The target is 1-acyl-sn-glycerol-3-phosphate acyltransferase from a bacterium, and the binder is a nanobody of 124 residues. Its binding labels rest on scores computed for interfaces in predicted structures, so both the structures and the outcomes below are calculations, not laboratory measurements.

Target sequence: MADRAYRLANWAFRRVLTWFADWQVEGQEHVPPFGPLIVIANHLSNLDPPLLAVSIPRRLHFVAKRTLFRWGLGVFLRAYGAYPVDRDGADTPAMLWALRLLRQDGTLVVFPEGHRNPQRGMRRGQPGLALLALKAQAPILPVGITGTEHLGPLWRVAFPTGRLRVRIGQPFTLPHWEGKLAREQLQALTDMAMERVAQLLPPGYRGVYGGATAGKKGATGL

Starting nanobody sequence: QVQLQQSGGGLVQAGGSLRLSCAASGRTSSILATGWFRQAPGKEREFVGGINFRFNNPTYADSVRGRFTISRDDAKATVYLQMNSLKPEDTAVYYCATEGLGGSSGDNYVPTIWGQGTQVTVSS

Folding the sequences together gives this model.
């Protein structure tokens, strides 16, 4: 049922991307073909979720602002796989929903920055990512998105332009930990995960994760 | 590193049963999940079912739900695919795959490791 709407919408969006944009994807072979998966990415525009959906060969699920779930748009968002959330604090129902999705081998997209940033620089990721990944024991797939920062209004889904790039890195798990993790430790784990996203991006997109270390170490083979 | 050895395929009459095995060796404690896939000639590989080791809860594709069962034997590091009520449409090469910790010591990346494949043929 919902998969038909998801597949049809993605088919249509692929046609639109081919007609109006220069859309390229690297690293699709890195996507785990089954099992629970958390996809993390930098967030530049409202087109990032559908762009990921057509770039990653898995059935993706998303969270979106509750205020977007109105009448017809709300029906479509639910069918596409979006869950309504409040961004202003702890959202226990959203966490429980995410854990249930992952327990059923679903794939959840998380934008750890919490907000889109059309200014391009990554902002510090929120520590809820680490908590989710550790509780779900789910691998994390880092993805870098470039070129969508100019595609702010939602109507641009019908008219995406520019050079759009999606780079999919290798999946990883967070390090094993013992005992309870304080907020500081969760933040450090989240930062480690977001550095994997930053490594997939040009320097101008890296923001607070723009260290000099990626260039100085040379190729790692990962 | 994890290595996989598959066994158990063959020829069977429609309505029959087969059990496929996927035995893991190496760093088997690092395995997070095992899945089964199949590929018929000229078709793309498709997901059949899988089991997440954290939740021990199998999932199945709609085409096999109710007919196929996934189980584990942790002592043997082996995952089984019990296939019942087989149909000619189930004819394919079946692959198991694992997702787990891999790479050099200290790496946390999660490679997918594939078994060698096992032919299953269902005659009408």
């Amino acid at each position: 049922m919902a998969d038909r709407a998801y597949r049809l919408a993605n088919w249509a969006f692929r046609r639109v991307l081919t007609w109006f944009a220069d859309w390229q994807v690297e690293g699709q072979e890195h996507v785990p073909p089954f099992g629970p998966l958390i996809v993390i990415a930098n967030h530049l525009s409202n087109l990032d979720p559908p762009l990921l959906a057509v770039s990653i060969p898995r059935r993706l699920h998303f969270v979106a602002k509750r205020t977007l779930f109105r009448w017809g748009l709300g029906v479509f968002l639910r069918a596409y796989g979006a869950y309504p959330v409040d961004r202003d604090g702890a959202d226990t129902p959203a966490m429980l929903w995410a854990l249930r999705l992952l327990r059923q081998d679903g794939t959840l997209v998380v934008f750890p920055e919490g907000h889109r940033n059309p200014q391009r620089g990554m902002r510090r990721g929120q520590p809820g990512l680490a908590l989710l990944a550790l509780k779900a024991q789910a691998p994390i797939l880092p993805v870098g998105i470039t070129g969508t920062e100019h595609l702010g209004p939602l109507w641009r889904v019908a008219f995406p332009t520019g050079r759009l790039r999606v780079r999919i890195g290798q999946p990883f798990t967070l390090p094993h930990w013992e005992g309870k993790l304080a907020r500081e430790q969760l933040q450090a784990l989240t930062d480690m995960a977001m550095e994997r996203v930053a490594q997939l991006l040009p320097p101008g997109y890296r923001g607070v994760y723009g260290g000099a270390t990626a260039g100085k170490k040379g190729a790692t083979g990962l | 590193q994890v290595q996989l050895q598959q066994s158990g395929g063959g020829l069977v009459q429609a309505g029959g049963s087969l059990r496929l095995s996927c035995a893991a060796s190496g760093r088997t404690s690092s395995i997070l999940a095992t899945g089964w896939f199949r590929q018929a000639p000229g078709k793309e590989r498709e997901f059949v079912g899988g089991i997440n080791f954290r939740f021990n809860n199998p999932t199945y594709a709609d085409s096999v739900r109710g007919r196929f069962t996934i189980s584990r034997d942790d002592a043997k590091a082996t995952v089984y695919l019990q296939m019942n009520s087989l149909k000619p449409e189930d004819t394919a090469v079946y692959y198991c795959a694992t997702e787990g910790l891999g790479g050099s010591s200290g790496d946390n990346y999660v490679p997918t490791i594939w078994g060698q494949g096992t032919q299953v043929t269902v005659s009408s």

Binder numbers run straight along the chain, not in an antibody numbering scheme. The site poses a mixed chemical problem. One part of the target is a greasy loop, P32, P33 and F34, whose backbone still offers hydrogen-bonding groups. A second is polar and largely positive, with R103, K135 and Q137 close to the acid D105. A third is the loop from Q170 to P175, with R196 nearby. A binder has to cover the greasy surface without stranding charge there, and meet the polar groups with suitable partners.

In the starting model, the binder's F37, F47, A97 and W114 covered P33 and F34. Its second CDR loop (CDR2) reached the polar patch through R54, F55 and T59, while the long third loop (CDR3) ran along the target's 170s loop, where N108 paired backbone to backbone with T173.

The first design carried E99N, in CDR3. With E99N in place, binding to the target was predicted to be stronger than for the starting nanobody. E99 had lain against the target's P32 and F34, and its side chain had hydrogen-bonded to the backbone of F34. N99 kept that hydrogen bond and the contact with F34, but not the one with P32. A likely reason for the gain is that asparagine makes the same bond without placing a negative charge on a greasy surface. E99N was carried forward into the working design.

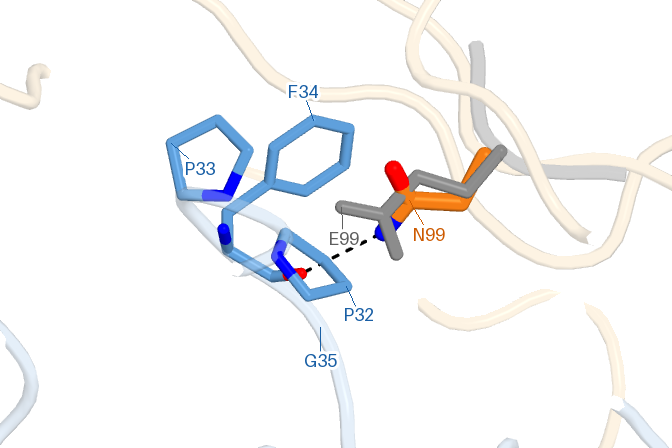
E99N in close-up, with the old side chain gray, the new one orange and the target's P32, P33, F34 and G35 blue. The close-ups each come from a single predicted structure, whose polar contacts are dashed; the text follows the consensus of the predictions, so the two can differ.

The next design changed R54 in CDR2 to leucine. The predicted annotation for R54L was strongly affinity-reducing. In the working design, R54 lay along the target's Q137. The model of the variant was too uncertain to show what L54 touched. Leucine cannot offer the polar, charged end of arginine, which may suit this hydrophilic patch better. The mutation was dropped.

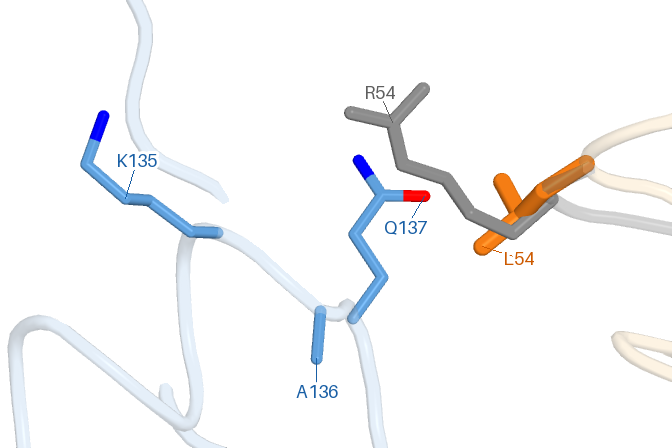
R54L laid onto the earlier design's pose, near the target's K135, A136 and Q137.

Two CDR3 positions changed together in N99L/V110I. Engineered into the working design, the pair was predicted to loosen binding to the target by a large margin. L99 spread over P32 and F34 but lost the side-chain hydrogen bond to F34's backbone. I110 still touched P139, F172 and T173, yet no longer touched P171 or paired with its backbone. Elsewhere, the binder's N52 lost a hydrogen bond to D105, and A97 its contact with F34. The lost hydrogen bonds probably outweighed the extra greasy surface, though the two mutations cannot be judged separately. Neither was kept.

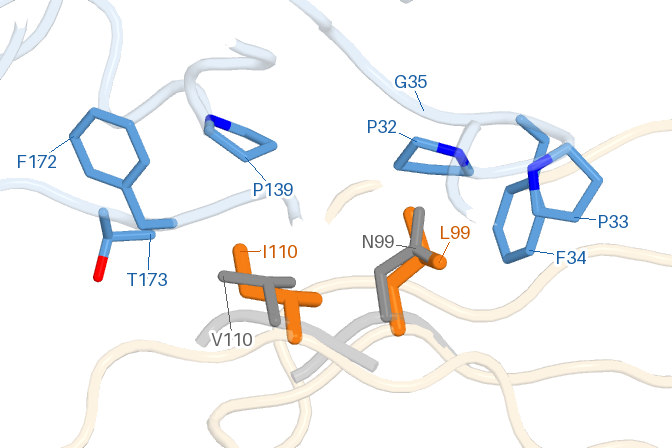
N99L and V110I beside the target's P32, P33, F34, G35, P139, F172 and T173.

N57R put a long, positive side chain in CDR2. For the N57R variant, binding was expected to be weaker than the working design's. Both N57 and R57 made only slight contact with the target's R103, Q104 and D105, so the contacts themselves say little. Placing a second positive charge near R103 is a plausible cause, since like charges repel. N57 stayed.

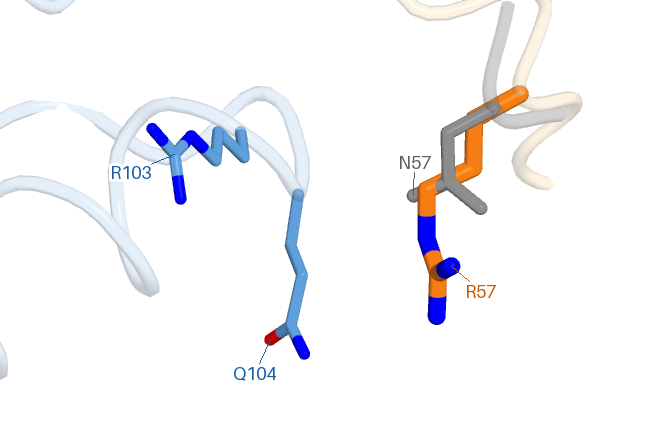
N57R in close-up, with the target's R103 and Q104.

The next design paired F55Q in CDR2 with Y109E in CDR3. With F55Q/Y109E in place, binding to the target was predicted to be weaker than for the working design. Q55 still lay against R103, as F55 had. Y109 had rested on Q170, whereas E109 only grazed Q170, P171 and F172. N52's hydrogen bond to D105 and the contacts of A97 with F34 and N108 with T173 also disappeared. Glutamate may simply have given up tyrosine's broad ring without gaining a firm polar partner, but the pair does not show which mutation did the harm. Both were set aside.

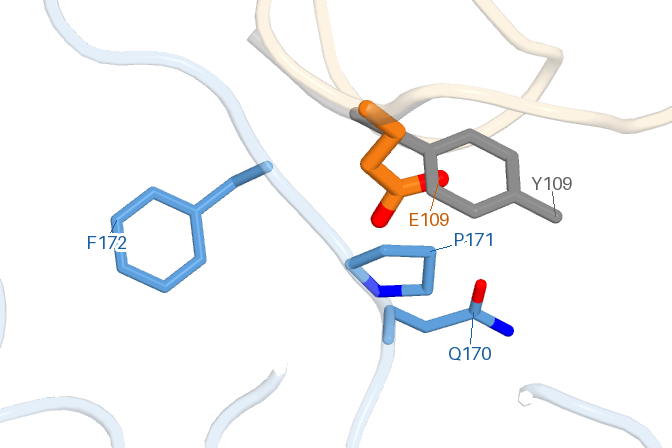
Y109E in close-up, with the target's Q170, P171 and F172.

T98W/N99R placed two large side chains next to each other in CDR3. The predicted annotation for T98W/N99R was strongly affinity-reducing. W98 touched F34 as lightly as T98 had. R99 was busier: it covered P32, F34 and G35 and hydrogen-bonded to the backbones of F34 and P36. The binder's L32 also gained contact with P36, while N108 lost T173 and V110 lost P139. R99 sat close to the binder's own R58, and that repulsion between like charges may have contributed. The blame cannot be divided between the two mutations, and the working design stood.

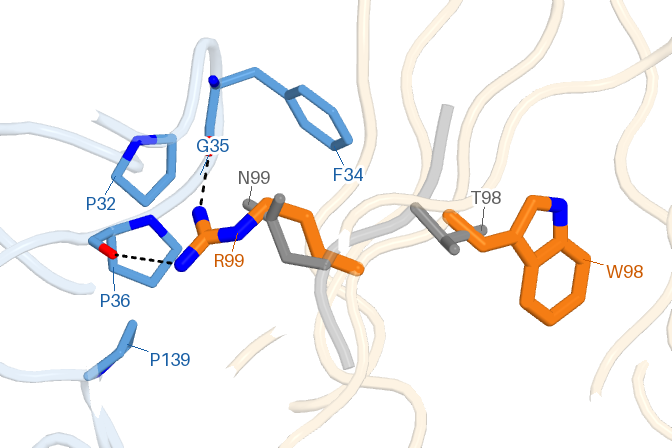
T98W and N99R near the target's P32, F34, G35, P36 and P139.

V110A/T112V altered two neighboring contact points near the end of CDR3. Engineered into the working design, the pair was predicted to loosen binding to the target by a large margin. V110 had covered P139, P171, F172 and T173 and paired with P171's backbone, while T112 had rested on P33. The variant's placement was too uncertain for its new contacts to be read. Alanine's smaller side chain would be expected to cover less of the greasy surface, but T112V was present too, so the loss cannot be assigned. V110 and T112 remained.

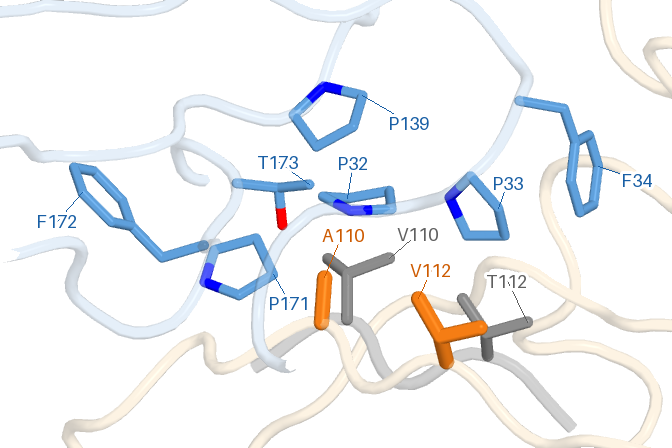
V110A and T112V near the target's P32, P33, F34, P139, P171, F172 and T173.

A33T/Y109N combined a change in CDR1 with one in CDR3. For the A33T/Y109N variant, binding was expected to be stronger than the working design's. A33 had lain against F34; T33 made only light contact with F34, G35 and P36. Y109 had rested on Q170, whereas N109 formed a hydrogen bond to the target's R196. That new polar bond may have helped, even though N52 lost its hydrogen bond to D105. The pair does not reveal what each mutation contributed. Both joined the working design.

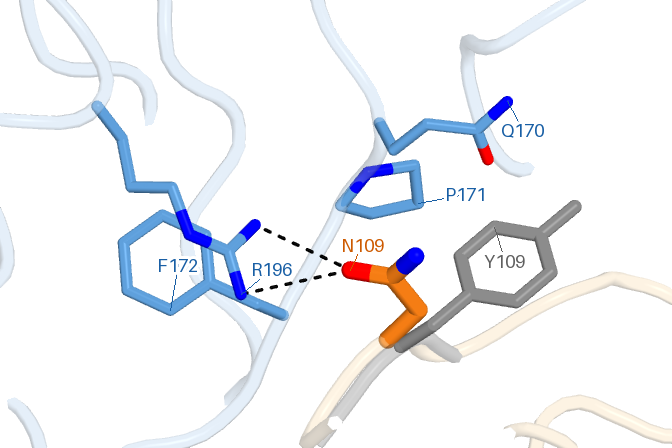
Y109N in close-up, with the target's Q170, P171, F172 and R196.

N99M tested position 99 by itself. With N99M in place, binding to the target was predicted to be weaker than for the working design. N99's hydrogen bond to the backbone of F34 vanished, and M99 lay against P32 and P139 instead. L101 lost its contact with T173, and V110 its contacts with P139 and P171. Methionine offers more greasy surface but cannot replace asparagine's side-chain hydrogen bond, a likely reason for the drop. N99 was retained.

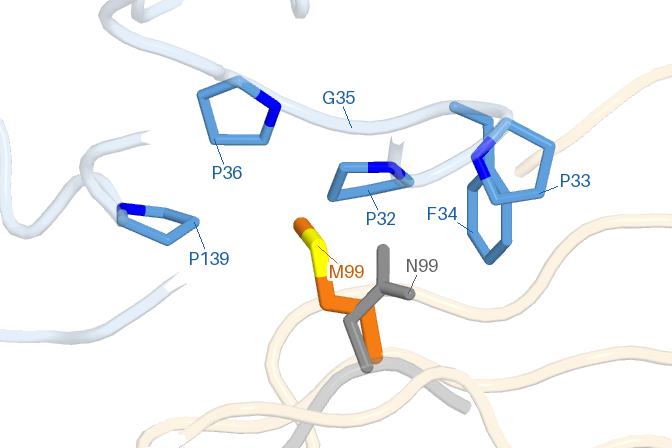
N99M among the target's P32, P33, F34, G35, P36 and P139.

F55L exchanged an aromatic ring in CDR2 for a smaller greasy side chain. The predicted annotation for F55L was affinity-neutral. Both F55 and L55 rested on the target's R103, which fits the lack of change: in this setting, the contact did not seem to need a ring. With no gain predicted, F55 stayed.

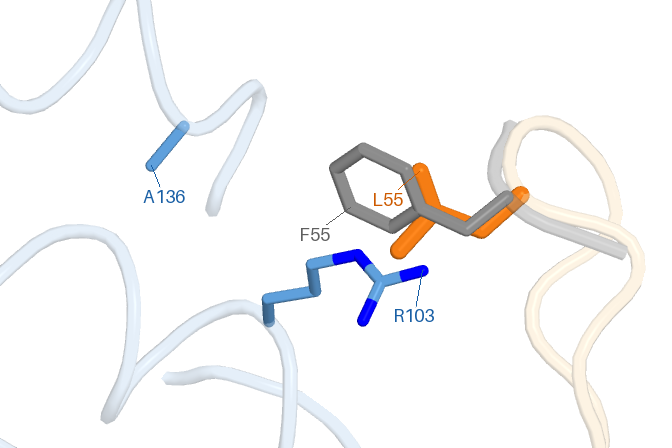
F55L in close-up, with the target's R103 and A136.

N56D/P111K altered one position in CDR2 and one in CDR3. Engineered into the working design, the pair was predicted to tighten binding to the target. None of the four side chains, old or new, held a steady contact with the target, so the contacts do not explain the gain. Nor can it be credited to either mutation alone. Both D56 and K111 were carried forward.

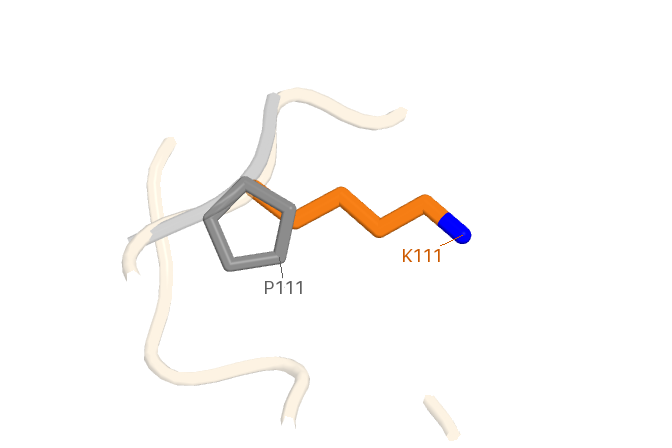
P111K in close-up, with no target residue near enough to be drawn.

F55E/N109L returned to two positions at opposite ends of the site. For the F55E/N109L variant, binding was expected to be on par with the working design's. F55 now lay against R103, A136 and Q137, but E55 kept only R103. L109 rested on Q170 and lost N109's hydrogen bond to R196. Glutamate's negative charge beside the positive R103 may have offset some of the lost contact, though the separate effects are unknown. The working design was unchanged.

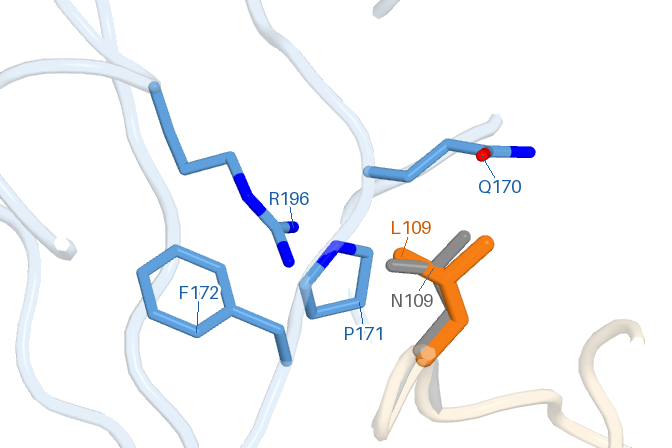
N109L in close-up, with the target's Q170, P171, F172 and R196.

L101I/D107R made a subtle change of shape and a reversal of charge in CDR3. With L101I/D107R in place, binding to the target was predicted to be about the same as for the working design. I101 touched T173 more lightly than L101 had. R107 lay against R196 and hydrogen-bonded to it through its own backbone, where D107 had made only slight contact. The added contact may have been offset by the two arginines' like charges. Neither mutation was adopted.

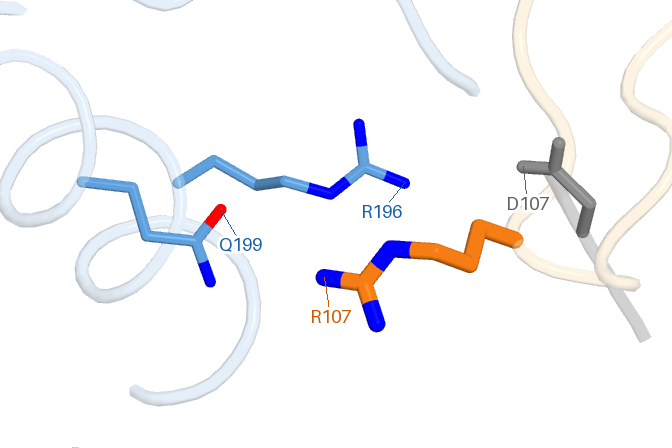
D107R in close-up, with the target's R196 and Q199.

F55L was then tried again, this time in a working design that also contained D56 and K111. The predicted annotation for F55L was now affinity-reducing. Here F55 reached R103, A136 and Q137, while L55 only brushed R103. The ring had more contact to lose than in the earlier background, which probably explains the different result. F55 was kept.

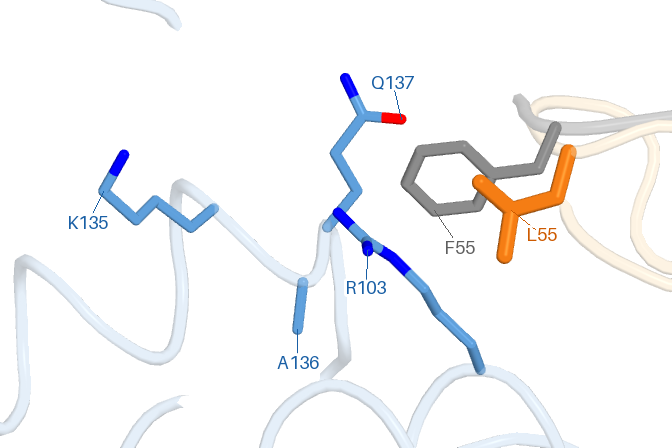
F55L in close-up, with the target's R103, K135, A136 and Q137.

L101I/S105G made two small changes in CDR3. Engineered into the working design, the pair was predicted to preserve binding to the target. L101 and I101 both rested on T173, and neither S105 nor G105 had a steady target contact. Leucine and isoleucine are similar in size and greasiness, consistent with so little change. The existing residues stayed.

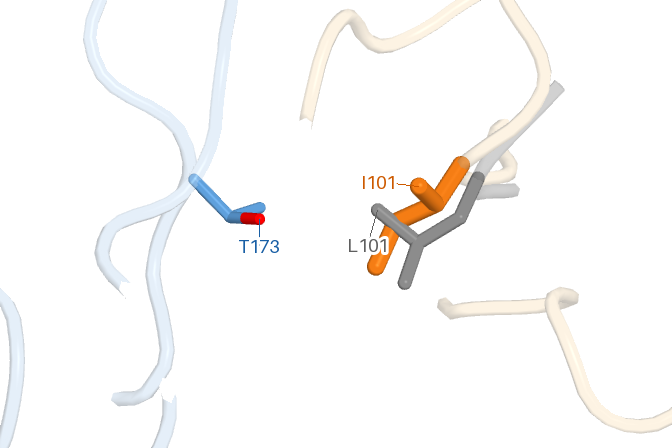
L101I in close-up, with the target's T173.

L101F/N109W brought two aromatic rings to CDR3. For the L101F/N109W variant, binding was expected to be weaker than the working design's. F101 still lay against T173. W109 covered Q170, F172 and R196 but gave up N109's hydrogen bond to R196. More contact did not bring a better prediction; the bulk of the two rings may have fitted poorly, though their effects cannot be separated. The mutations were not carried forward.

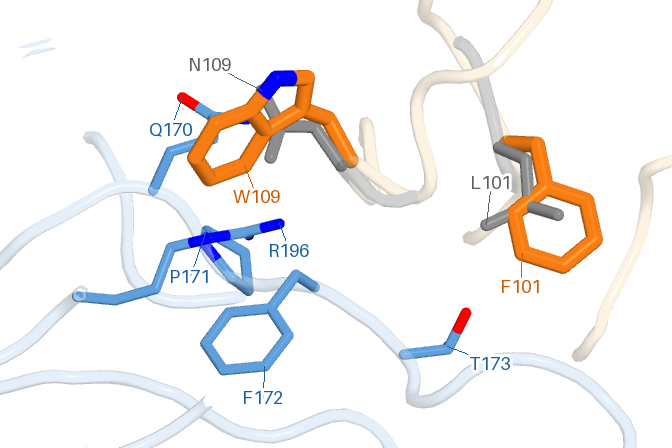
L101F and N109W among the target's Q170, P171, F172, T173 and R196.

The best design overall therefore combined E99N, A33T, Y109N, N56D and P111K, and its predicted binding was far stronger than the starting nanobody's.

Final nanobody sequence: QVQLQQSGGGLVQAGGSLRLSCAASGRTSSILTTGWFRQAPGKEREFVGGINFRFDNPTYADSVRGRFTISRDDAKATVYLQMNSLKPEDTAVYYCATNGLGGSSGDNNVKTIWGQGTQVTVSS

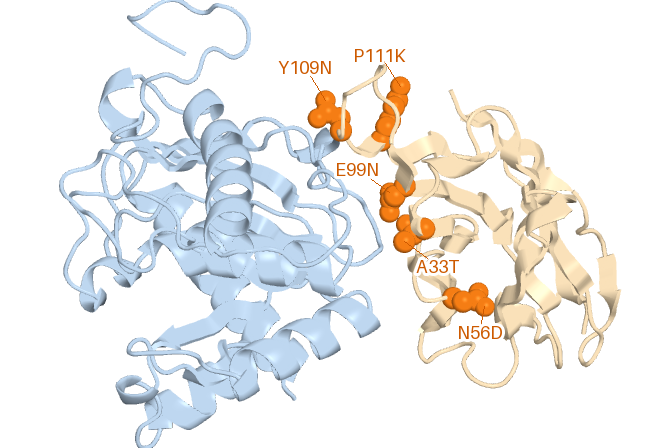
The whole final complex, with the target pale blue, the binder pale orange and the side chains that differ from the start shown as orange spheres.

What this target wants, according to the predictions, is greasy cover combined with well-placed polar groups. Around P33 and F34, the binder's F37, F47, A97 and W114 supply the cover, although none of them was varied. Position 99 favors a small, neutral side chain that can hydrogen-bond to F34's backbone. Asparagine was predicted to do better than glutamate or methionine in single changes; leucine and arginine also fared badly, but only alongside other mutations.

In CDR2, the predictions favor R54 beside Q137 and N57 near R103, and advise against leucine at 54 or another positive charge at 57. F55 is the safer choice where its ring reaches A136 and Q137, although leucine was tolerated in an earlier background.

Along the 170s loop, N108 anchors the binder to T173, and V110 and T112 are best left alone, with the caution that their changes were always tested in company. Position 101 seems to accept leucine or isoleucine. At 109, asparagine can bond to R196, but its benefit was never isolated. D56 and K111 are worth keeping as a pair, for reasons the contacts do not reveal. Above all, avoid trading a specific hydrogen bond for bulk alone: a larger contact surface did not reliably bring stronger predicted binding.